# Substitutions in a nanobody against a Flavobacterium HMA domain-containing protein

The target is an HMA domain-containing protein from Flavobacterium: MKQTNPQILVFKTDITELCSNCEVAKKLNTHPLINEWSIDTEDKDNILRIVTTNIVPQQIIQLVTESGHYCSEL

The starting nanobody, numbered sequentially along its chain, is: QVQLQESGGGLVQAGGSLRLSCAASGSTSGIYRMGWYRQAPGKEREFVATITNDGSTLYADSVKGRFTISRDNAKNTVYLQMNSLKPEDTAVYYCAVFYLASESEFRSTSYWGQGTQVTVSS

This is the structural model for those sequences.
């Protein structure tokens, strides 16, 4: 039996402000396949780290770009 | 830190019903979403249902119309009512809570139960 390990995805973004009510945070909090996320705005690349059950990186990129932010996979 | 206690699994015949419960205790004020996930032998863990603080629900297509997620806010307890069970629903069901710690840096965390076995015989 294959054990399920969480998938970790990492992205460069232009998200510079942390906001619990902002559109990007709301989308990250409500997506059923996103288990954990963090944004390190002290990194020059504003690193978004996603722990996911089973999601392809393009779904994250679409979510973030639809919120008005740049996002590319690292 | 959050502790989870799952209950309600078991063996049931196809067409039957089960109700799963998951009680969250500890530092629960940061929980923004609770949910159920399942893993059948040889398969990846899959999403079943989630419920947010405001009561919004989301279901996997495979369980829509048969499963209902609900919560008791006073007890920080999430339930999964499973009706019209099929052998394909056989799996270990995991409760998950999703926690937002907003005080240091913007990040969410998840806590997972140990899982409860649901077996649906034909």
């Amino acid at each position: 039996m294959k054990q399920t390990n969480p998938q970790i995805l990492v992205f460069k973004t232009d998200i510079t402000e942390l906001c619990s009510n902002c559109e990007v945070a709301k989308k990250l909090n409500t997506h059923p396949l996103i288990n954990e996320w963090s944004i390190d705005t002290e990194d020059k690349d504003n690193i978004l780290r996603i722990v996911t059950t089973n999601i392809v990186p393009q779904q994250i990129i679409q979510l973030v770009t639809e919120s008005g932010h740049y996002c590319s996979e690292l | 830190q959050v502790q989870l206690q799952e209950s309600g699994g078991g063996l049931v015949q196809a067409g039957g019903s089960l109700r799963l419960s998951c009680a969250a205790s500890g530092s629960t004020s940061g929980i923004y979403r609770m949910g159920w996930y399942r893993q059948a032998p040889g398969k990846e863990r899959e999403f079943v249902a989630t419920i947010t603080n405001d009561g919004s629900t989301l279901y996997a297509d495979s369980v829509k119309g048969r499963f209902t997620i609900s919560r008791d806010n006073a007890k920080n307890t999430v339930y999964l009512q499973m009706n019209s069970l099929k052998p394909e629903d056989t799996a270990v069901y995991y409760c998950a809570v999703f926690y937002l710690a907003s005080e240091s840096e913007f990040r969410s965390t998840s806590y997972w139960g140990q899982g409860t076995q649901v077996t649906v015989s034909s």

Every structure and effect on binding described here is a computed prediction, presumably a reasonable guess but never a measurement.

1. What happens when the nanobody takes Tyr32Arg in CDR1 and Glu105Leu in CDR3? The pair gives a predicted loss. Tyr32 rests against the target's Asn29, while Glu105 has no steady partner, and with both replaced the nanobody has no reliable placement. Losing the ring may matter, but the two substitutions cannot be separated. The starting sequence remains the working design.

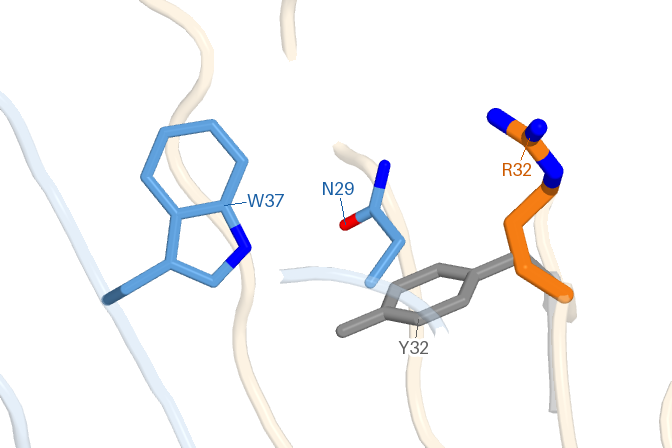
Tyr32Arg near target Asn29 and Trp37, with the old side chain gray, the new one orange and target residues blue. Only one of the repeated predictions is pictured each time, with dashes for its possible hydrogen bonds; only those that persist from model to model count as bonds in the text.

2. Does Phe106Val, in CDR3, make a difference? Predicted binding stays about level. Like phenylalanine, valine lies against the target's Leu18 and keeps a backbone-to-backbone hydrogen bond with Ile39. It also reaches target Trp37, and the nanobody's Thr109 gains a bond to Glu36. The backbone pairing evidently needs no ring, but phenylalanine stays.

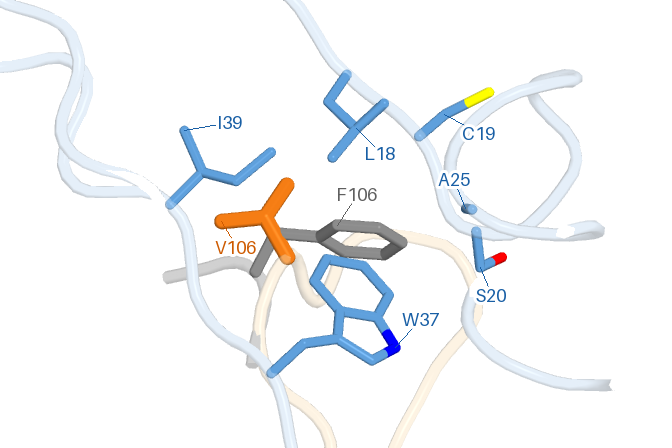
Phe106Val among target Leu18, Trp37 and Ile39.

3. How does Ser108Lys, further along CDR3, fare? It is expected to hurt. Ser108 sits against the target's Trp37, a strand residue, and bonds to its backbone through both its own backbone and its hydroxyl. With lysine, no dependable complex emerges. A long, charged side chain probably cannot fit so close to the strand, and serine is kept.

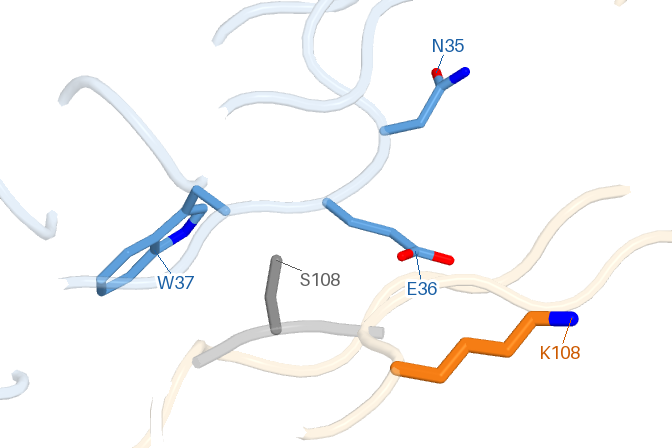
Ser108Lys laid onto the earlier design's pose, beside target Asn35, Glu36 and Trp37.

4. And what of Ser110Leu, also in CDR3? The prediction is a loss. Ser110 nestles against the target's Asn35 and Glu36, bonding to Glu36 through backbone and side chain. Leucine is bulkier and has no hydroxyl, which may explain why the binding arrangement becomes uncertain. The working design is unchanged.

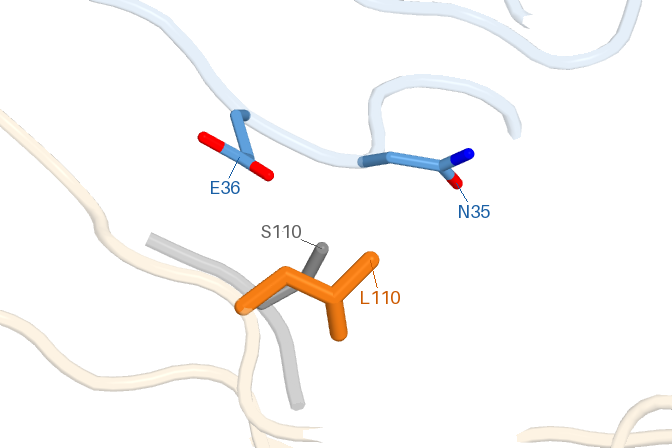
Ser110Leu beside target Asn35 and Glu36.

5. What does Phe98Leu do near the start of CDR3? It brings a predicted gain. Phenylalanine leans on the target's Asn35, whereas leucine meets Asn29 in the helix. The nanobody's Tyr32 now also touches target Thr30, and its Thr50 touches Pro32. A smaller, still nonpolar side chain seems to let this face settle against the helix, and Leu98 enters the working design.

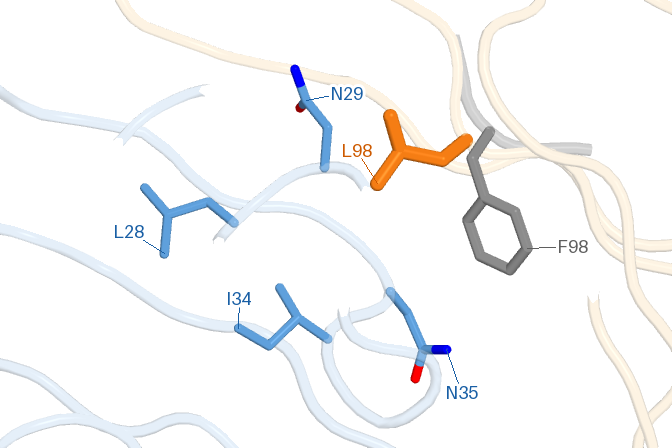
Phe98Leu among target Leu28, Asn29, Ile34 and Asn35.

6. Suppose Thr52Leu in CDR2 comes together with Phe106Tyr in CDR3: what follows? The combination is expected to help. Thr52 only grazes the target's Thr30, but leucine packs against it. In the working design, Phe106 contacts target Glu17, Leu18, Ile39 and Thr41. Tyrosine gives up the packing on Ile39 but keeps the backbone pairing with it, and its hydroxyl adds a bond to the backbone of Leu18. Either substitution could account for the gain, and both are carried forward.

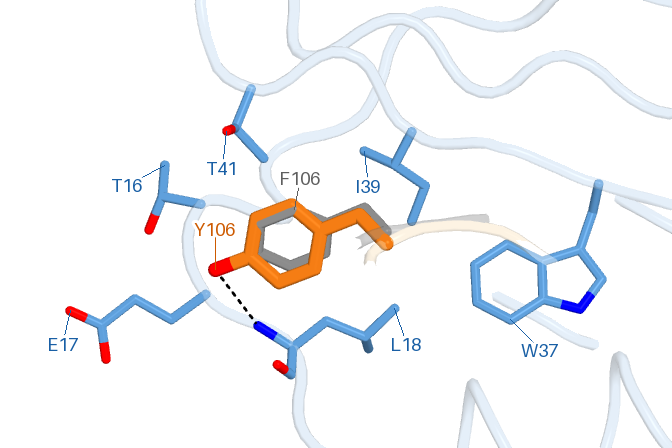
Phe106Tyr among target Glu17, Leu18, Ile39 and Thr41.

7. What comes of Glu105Pro in CDR3? The result is a predicted gain. Glutamate merely brushes the target's Trp37, while proline lies against Leu18 and Cys19 in a target loop. Its ring offers nonpolar surface to those residues and may also steady CDR3. Pro105 joins the working design.

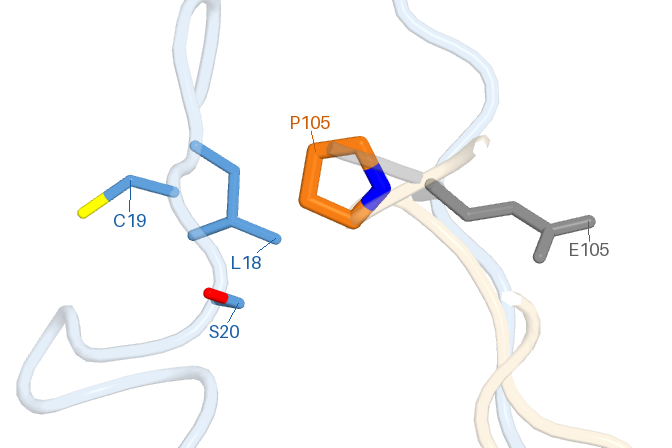
Glu105Pro beside target Leu18, Cys19 and Ser20.

8. How does CDR3 respond to Ser110Ile? A large loss is predicted. Isoleucine touches the target's Asn35 and Glu36, but both of serine's hydrogen bonds to Glu36 disappear. The nanobody's Tyr106 also loses its bond to target Leu18, and framework Trp112 leaves Asn35. Taken with the leucine result, this suggests that nonpolar bulk cannot replace a small hydrogen-bonding residue here. Ser110 stays.

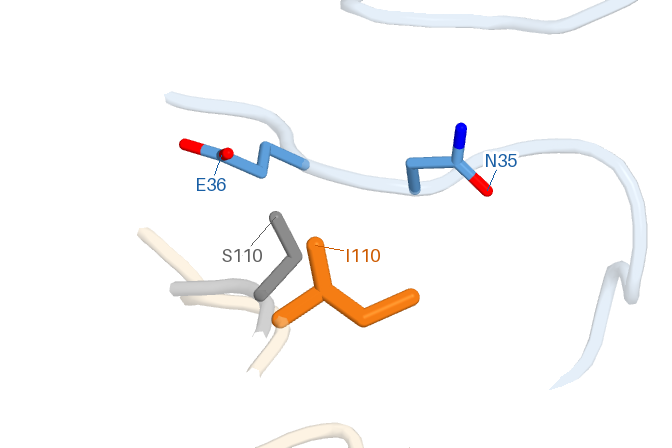
Ser110Ile next to target Asn35 and Glu36.

9. Where does Ser108Asp, in the same loop, lead? It is expected to hurt badly. Ser108 now bonds to both the backbone and the side chain of the target's Trp37, and with aspartate the complex cannot be placed with confidence. Aspartate cannot donate a hydrogen bond as a hydroxyl does, and it would put negative charge near target Glu36. Since lysine also fares poorly, the site probably needs something small and neutral. Serine is retained.

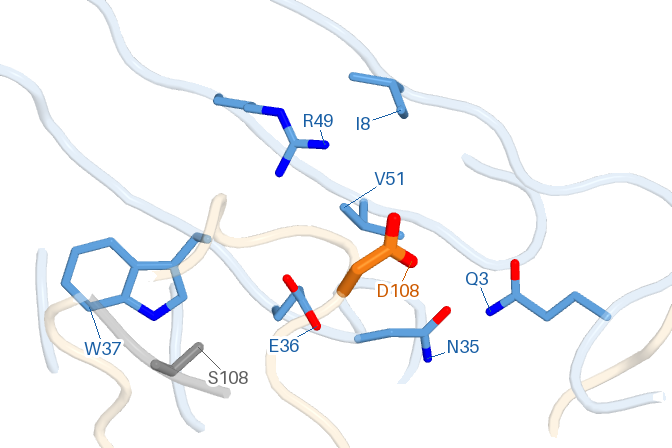
Ser108Asp laid onto the earlier design's pose, with target Glu36, Trp37 and Arg49 among the residues drawn.

10. What is the effect of Arg33Val in CDR1 with Tyr106His in CDR3? Together they give a large predicted loss, and no trustworthy pose. Arg33 bonds to the target's backbone at Asn29, His31 and Ile34, which valine's side chain cannot do. Histidine is shorter than tyrosine and may miss the bond to target Leu18. Position 106 has already tolerated valine, so suspicion falls on losing the arginine, though this trial does not isolate it. Neither substitution is kept.

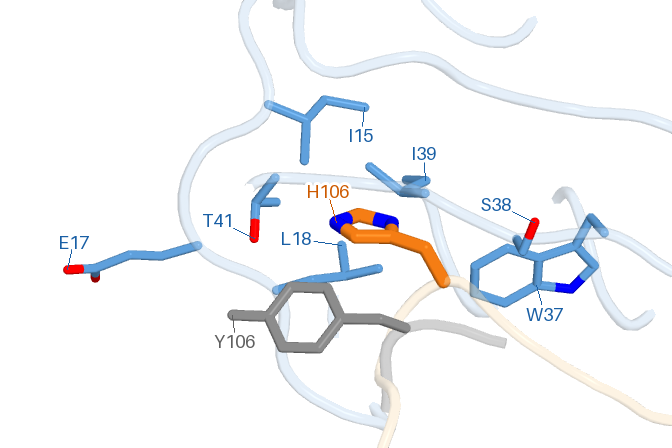
Tyr106His laid onto the earlier design's pose, near target Glu17, Leu18, Ile39 and Thr41.

11. What about Leu98Glu in CDR3? The predicted loss is large. Glutamate trades leucine's contact with the target's Asn29 for packing and a hydrogen bond at Asn35. The nanobody's Tyr32 and Tyr37 gain bonds too, to Asn29 and Asn35 respectively. However, its Tyr32, Leu100 and Pro105 lose their packing on target Thr30, Asn29 and Leu18. The new bonds apparently cannot pay for the looser fit and a possibly buried charge, so Leu98 remains.

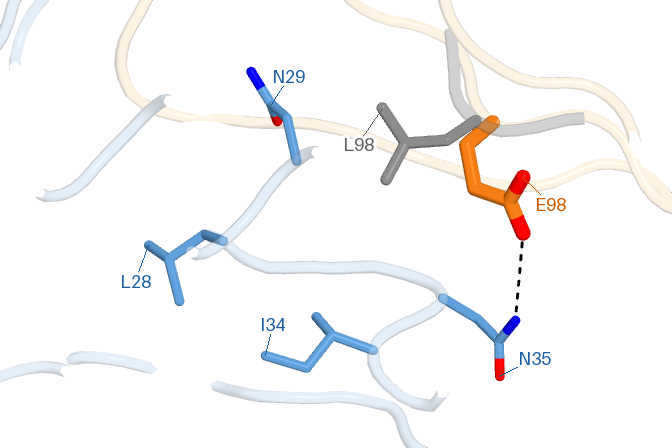
Leu98Glu among target Leu28, Asn29, Ile34 and Asn35.

12. How do Arg33Asn in CDR1 and Leu52Phe in CDR2 fare together? They are expected to hurt greatly. Asparagine bonds to the target's Asn29 but does not reproduce arginine's bonds along the backbone. Phenylalanine keeps leucine's contact with target Thr30 and adds Lys26. The nanobody shifts: its Tyr32 moves from Thr30 to Ser20, while framework Tyr37 loses its bond to Pro32 and Phe47 loses its packing there. Losing arginine's long reach is a plausible cause, but so is the added ring. Both substitutions are dropped.

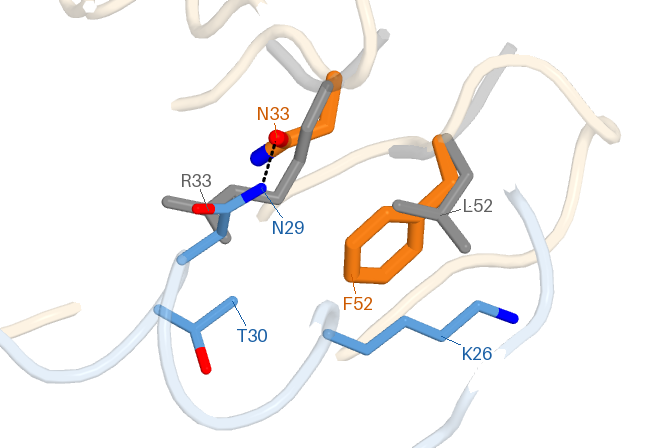
Arg33Asn and Leu52Phe near target Lys26, Asn29 and Thr30, with the old binder laid onto the new pose.

13. Do Ala101Pro and Thr109Arg, both in CDR3, change anything? They yield a predicted gain. Neither alanine nor proline at 101 holds a steady contact. Threonine at 109 only skims the target's Glu36, and arginine only skims Asn35 and Glu36, so the contacts do not explain the result. Proline might stiffen the loop, or arginine might feel the charge of Glu36 from a distance. Both enter the working design.

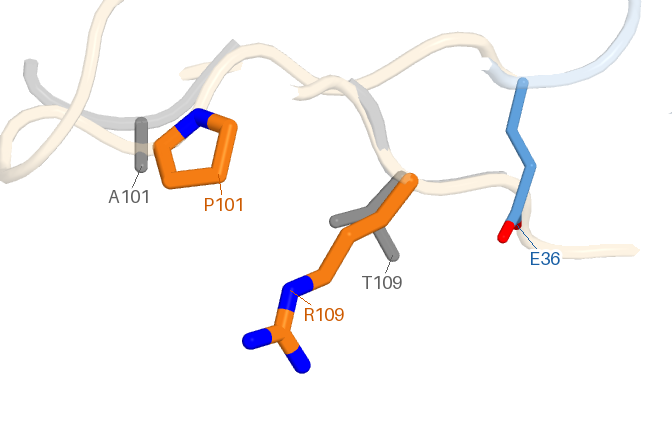
Thr109Arg and Ala101Pro, with target Glu36.

14. What follows from Leu100Arg and Arg109Ser in that loop? A large loss is expected. Leu100 packs against the target's Asn29, whereas arginine makes only glancing contact with Asn29 and Ser20. Serine at 109 comes closer to target Glu36, and the nanobody's Ser110 gains bonds to the Asn35 backbone. Meanwhile, Ser108 swaps its hydroxyl bonds to target Trp37 for a bond to Asn29, and framework Tyr37 leaves Thr53. CDR3 seems to sit differently along the strand, though either substitution could be responsible. The working design stands.

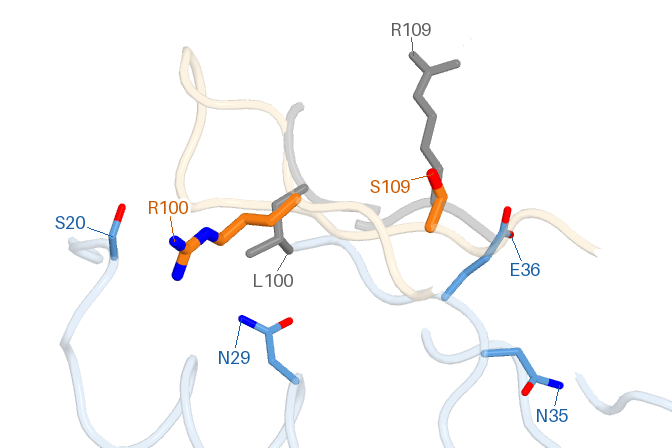
Arg109Ser and Leu100Arg, with target Ser20, Asn29, Asn35 and Glu36.

15. How does Leu98Ser in CDR3 turn out? It brings a large predicted loss. Serine gives up leucine's contact with the target's Asn29 and scarcely reaches Asn35. The nanobody's Tyr32 and Arg33 gain hydrogen bonds to the helix, but Tyr32 and Leu52 both stop packing on target Thr30. With phenylalanine, glutamate and serine all behind leucine, this position appears to suit a medium-sized nonpolar side chain. Leucine is kept.

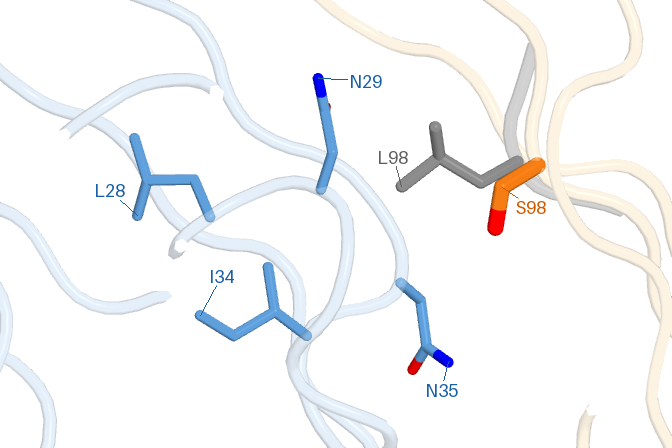
Leu98Ser among target Leu28, Asn29, Ile34 and Asn35.

16. What does Pro105Arg do in CDR3? Predicted binding is essentially unchanged. Proline lies against the target's Leu18 and Cys19, and arginine against Cys19 and Ser20. Both reach this loop, as glutamate does not, so contact with it may matter more than proline's rigidity. The working design keeps proline.

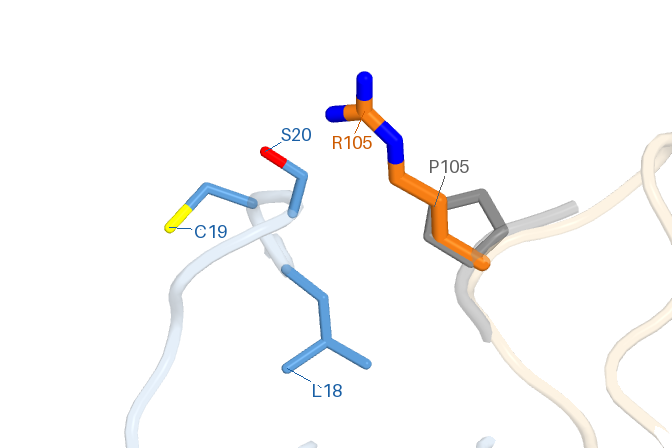
Pro105Arg beside target Leu18, Cys19 and Ser20.

The best design carries Thr52Leu, Phe98Leu, Ala101Pro, Glu105Pro, Phe106Tyr and Thr109Arg. It shows a large predicted gain over the start, with a confidently modelled interface, and its sequence is: QVQLQESGGGLVQAGGSLRLSCAASGSTSGIYRMGWYRQAPGKEREFVATILNDGSTLYADSVKGRFTISRDNAKNTVYLQMNSLKPEDTAVYYCAVLYLPSESPYRSRSYWGQGTQVTVSS

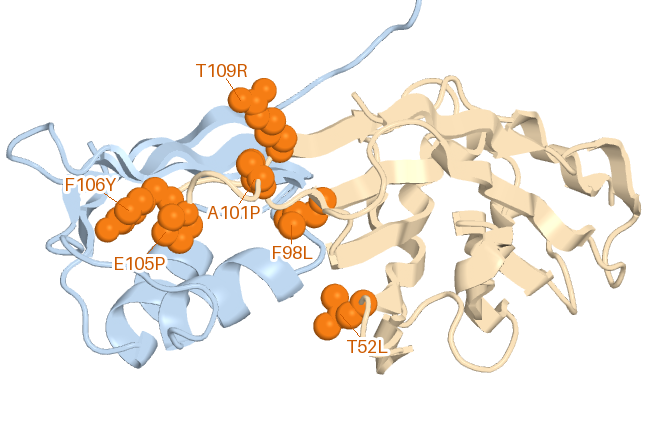
The whole final complex, with the target pale blue, the binder pale orange and the side chains that differ from the start as orange spheres.

What, then, does this target want from a binder? Along its strand from Asn35 to Ile39, the predictions favor close backbone pairing with CDR3 and small, neutral hydroxyl side chains: Ser108 against target Trp37, and Ser110 against Glu36. At the target's helix, they favor a medium-sized nonpolar Leu98 against Asn29. The nanobody's Tyr32, Leu52 and Leu100 also pack on Asn29 or Thr30, and its Arg33 reaches the backbone from Asn29 to Ile34. These four look worth keeping, although each is tested only in pairs.

The target's loop from Glu17 to Ser20 allows more choice. Proline or arginine serves at nanobody position 105, and Tyr106 offers packing and a hydrogen bond, though valine does about as well as phenylalanine there. Pro101 and Arg109 are favored as a pair, for reasons that remain unclear. The framework completes the modelled interface, with Tyr37 and Phe47 on target Pro32, Glu44 and Arg45 on Asn54, and Trp112 on Asn35, but none of these is varied.

The predictions argue against charge at nanobody position 108, nonpolar bulk at 110, and small polar or acidic side chains at 98. They also discourage trading close packing on the target's helix for extra hydrogen bonds.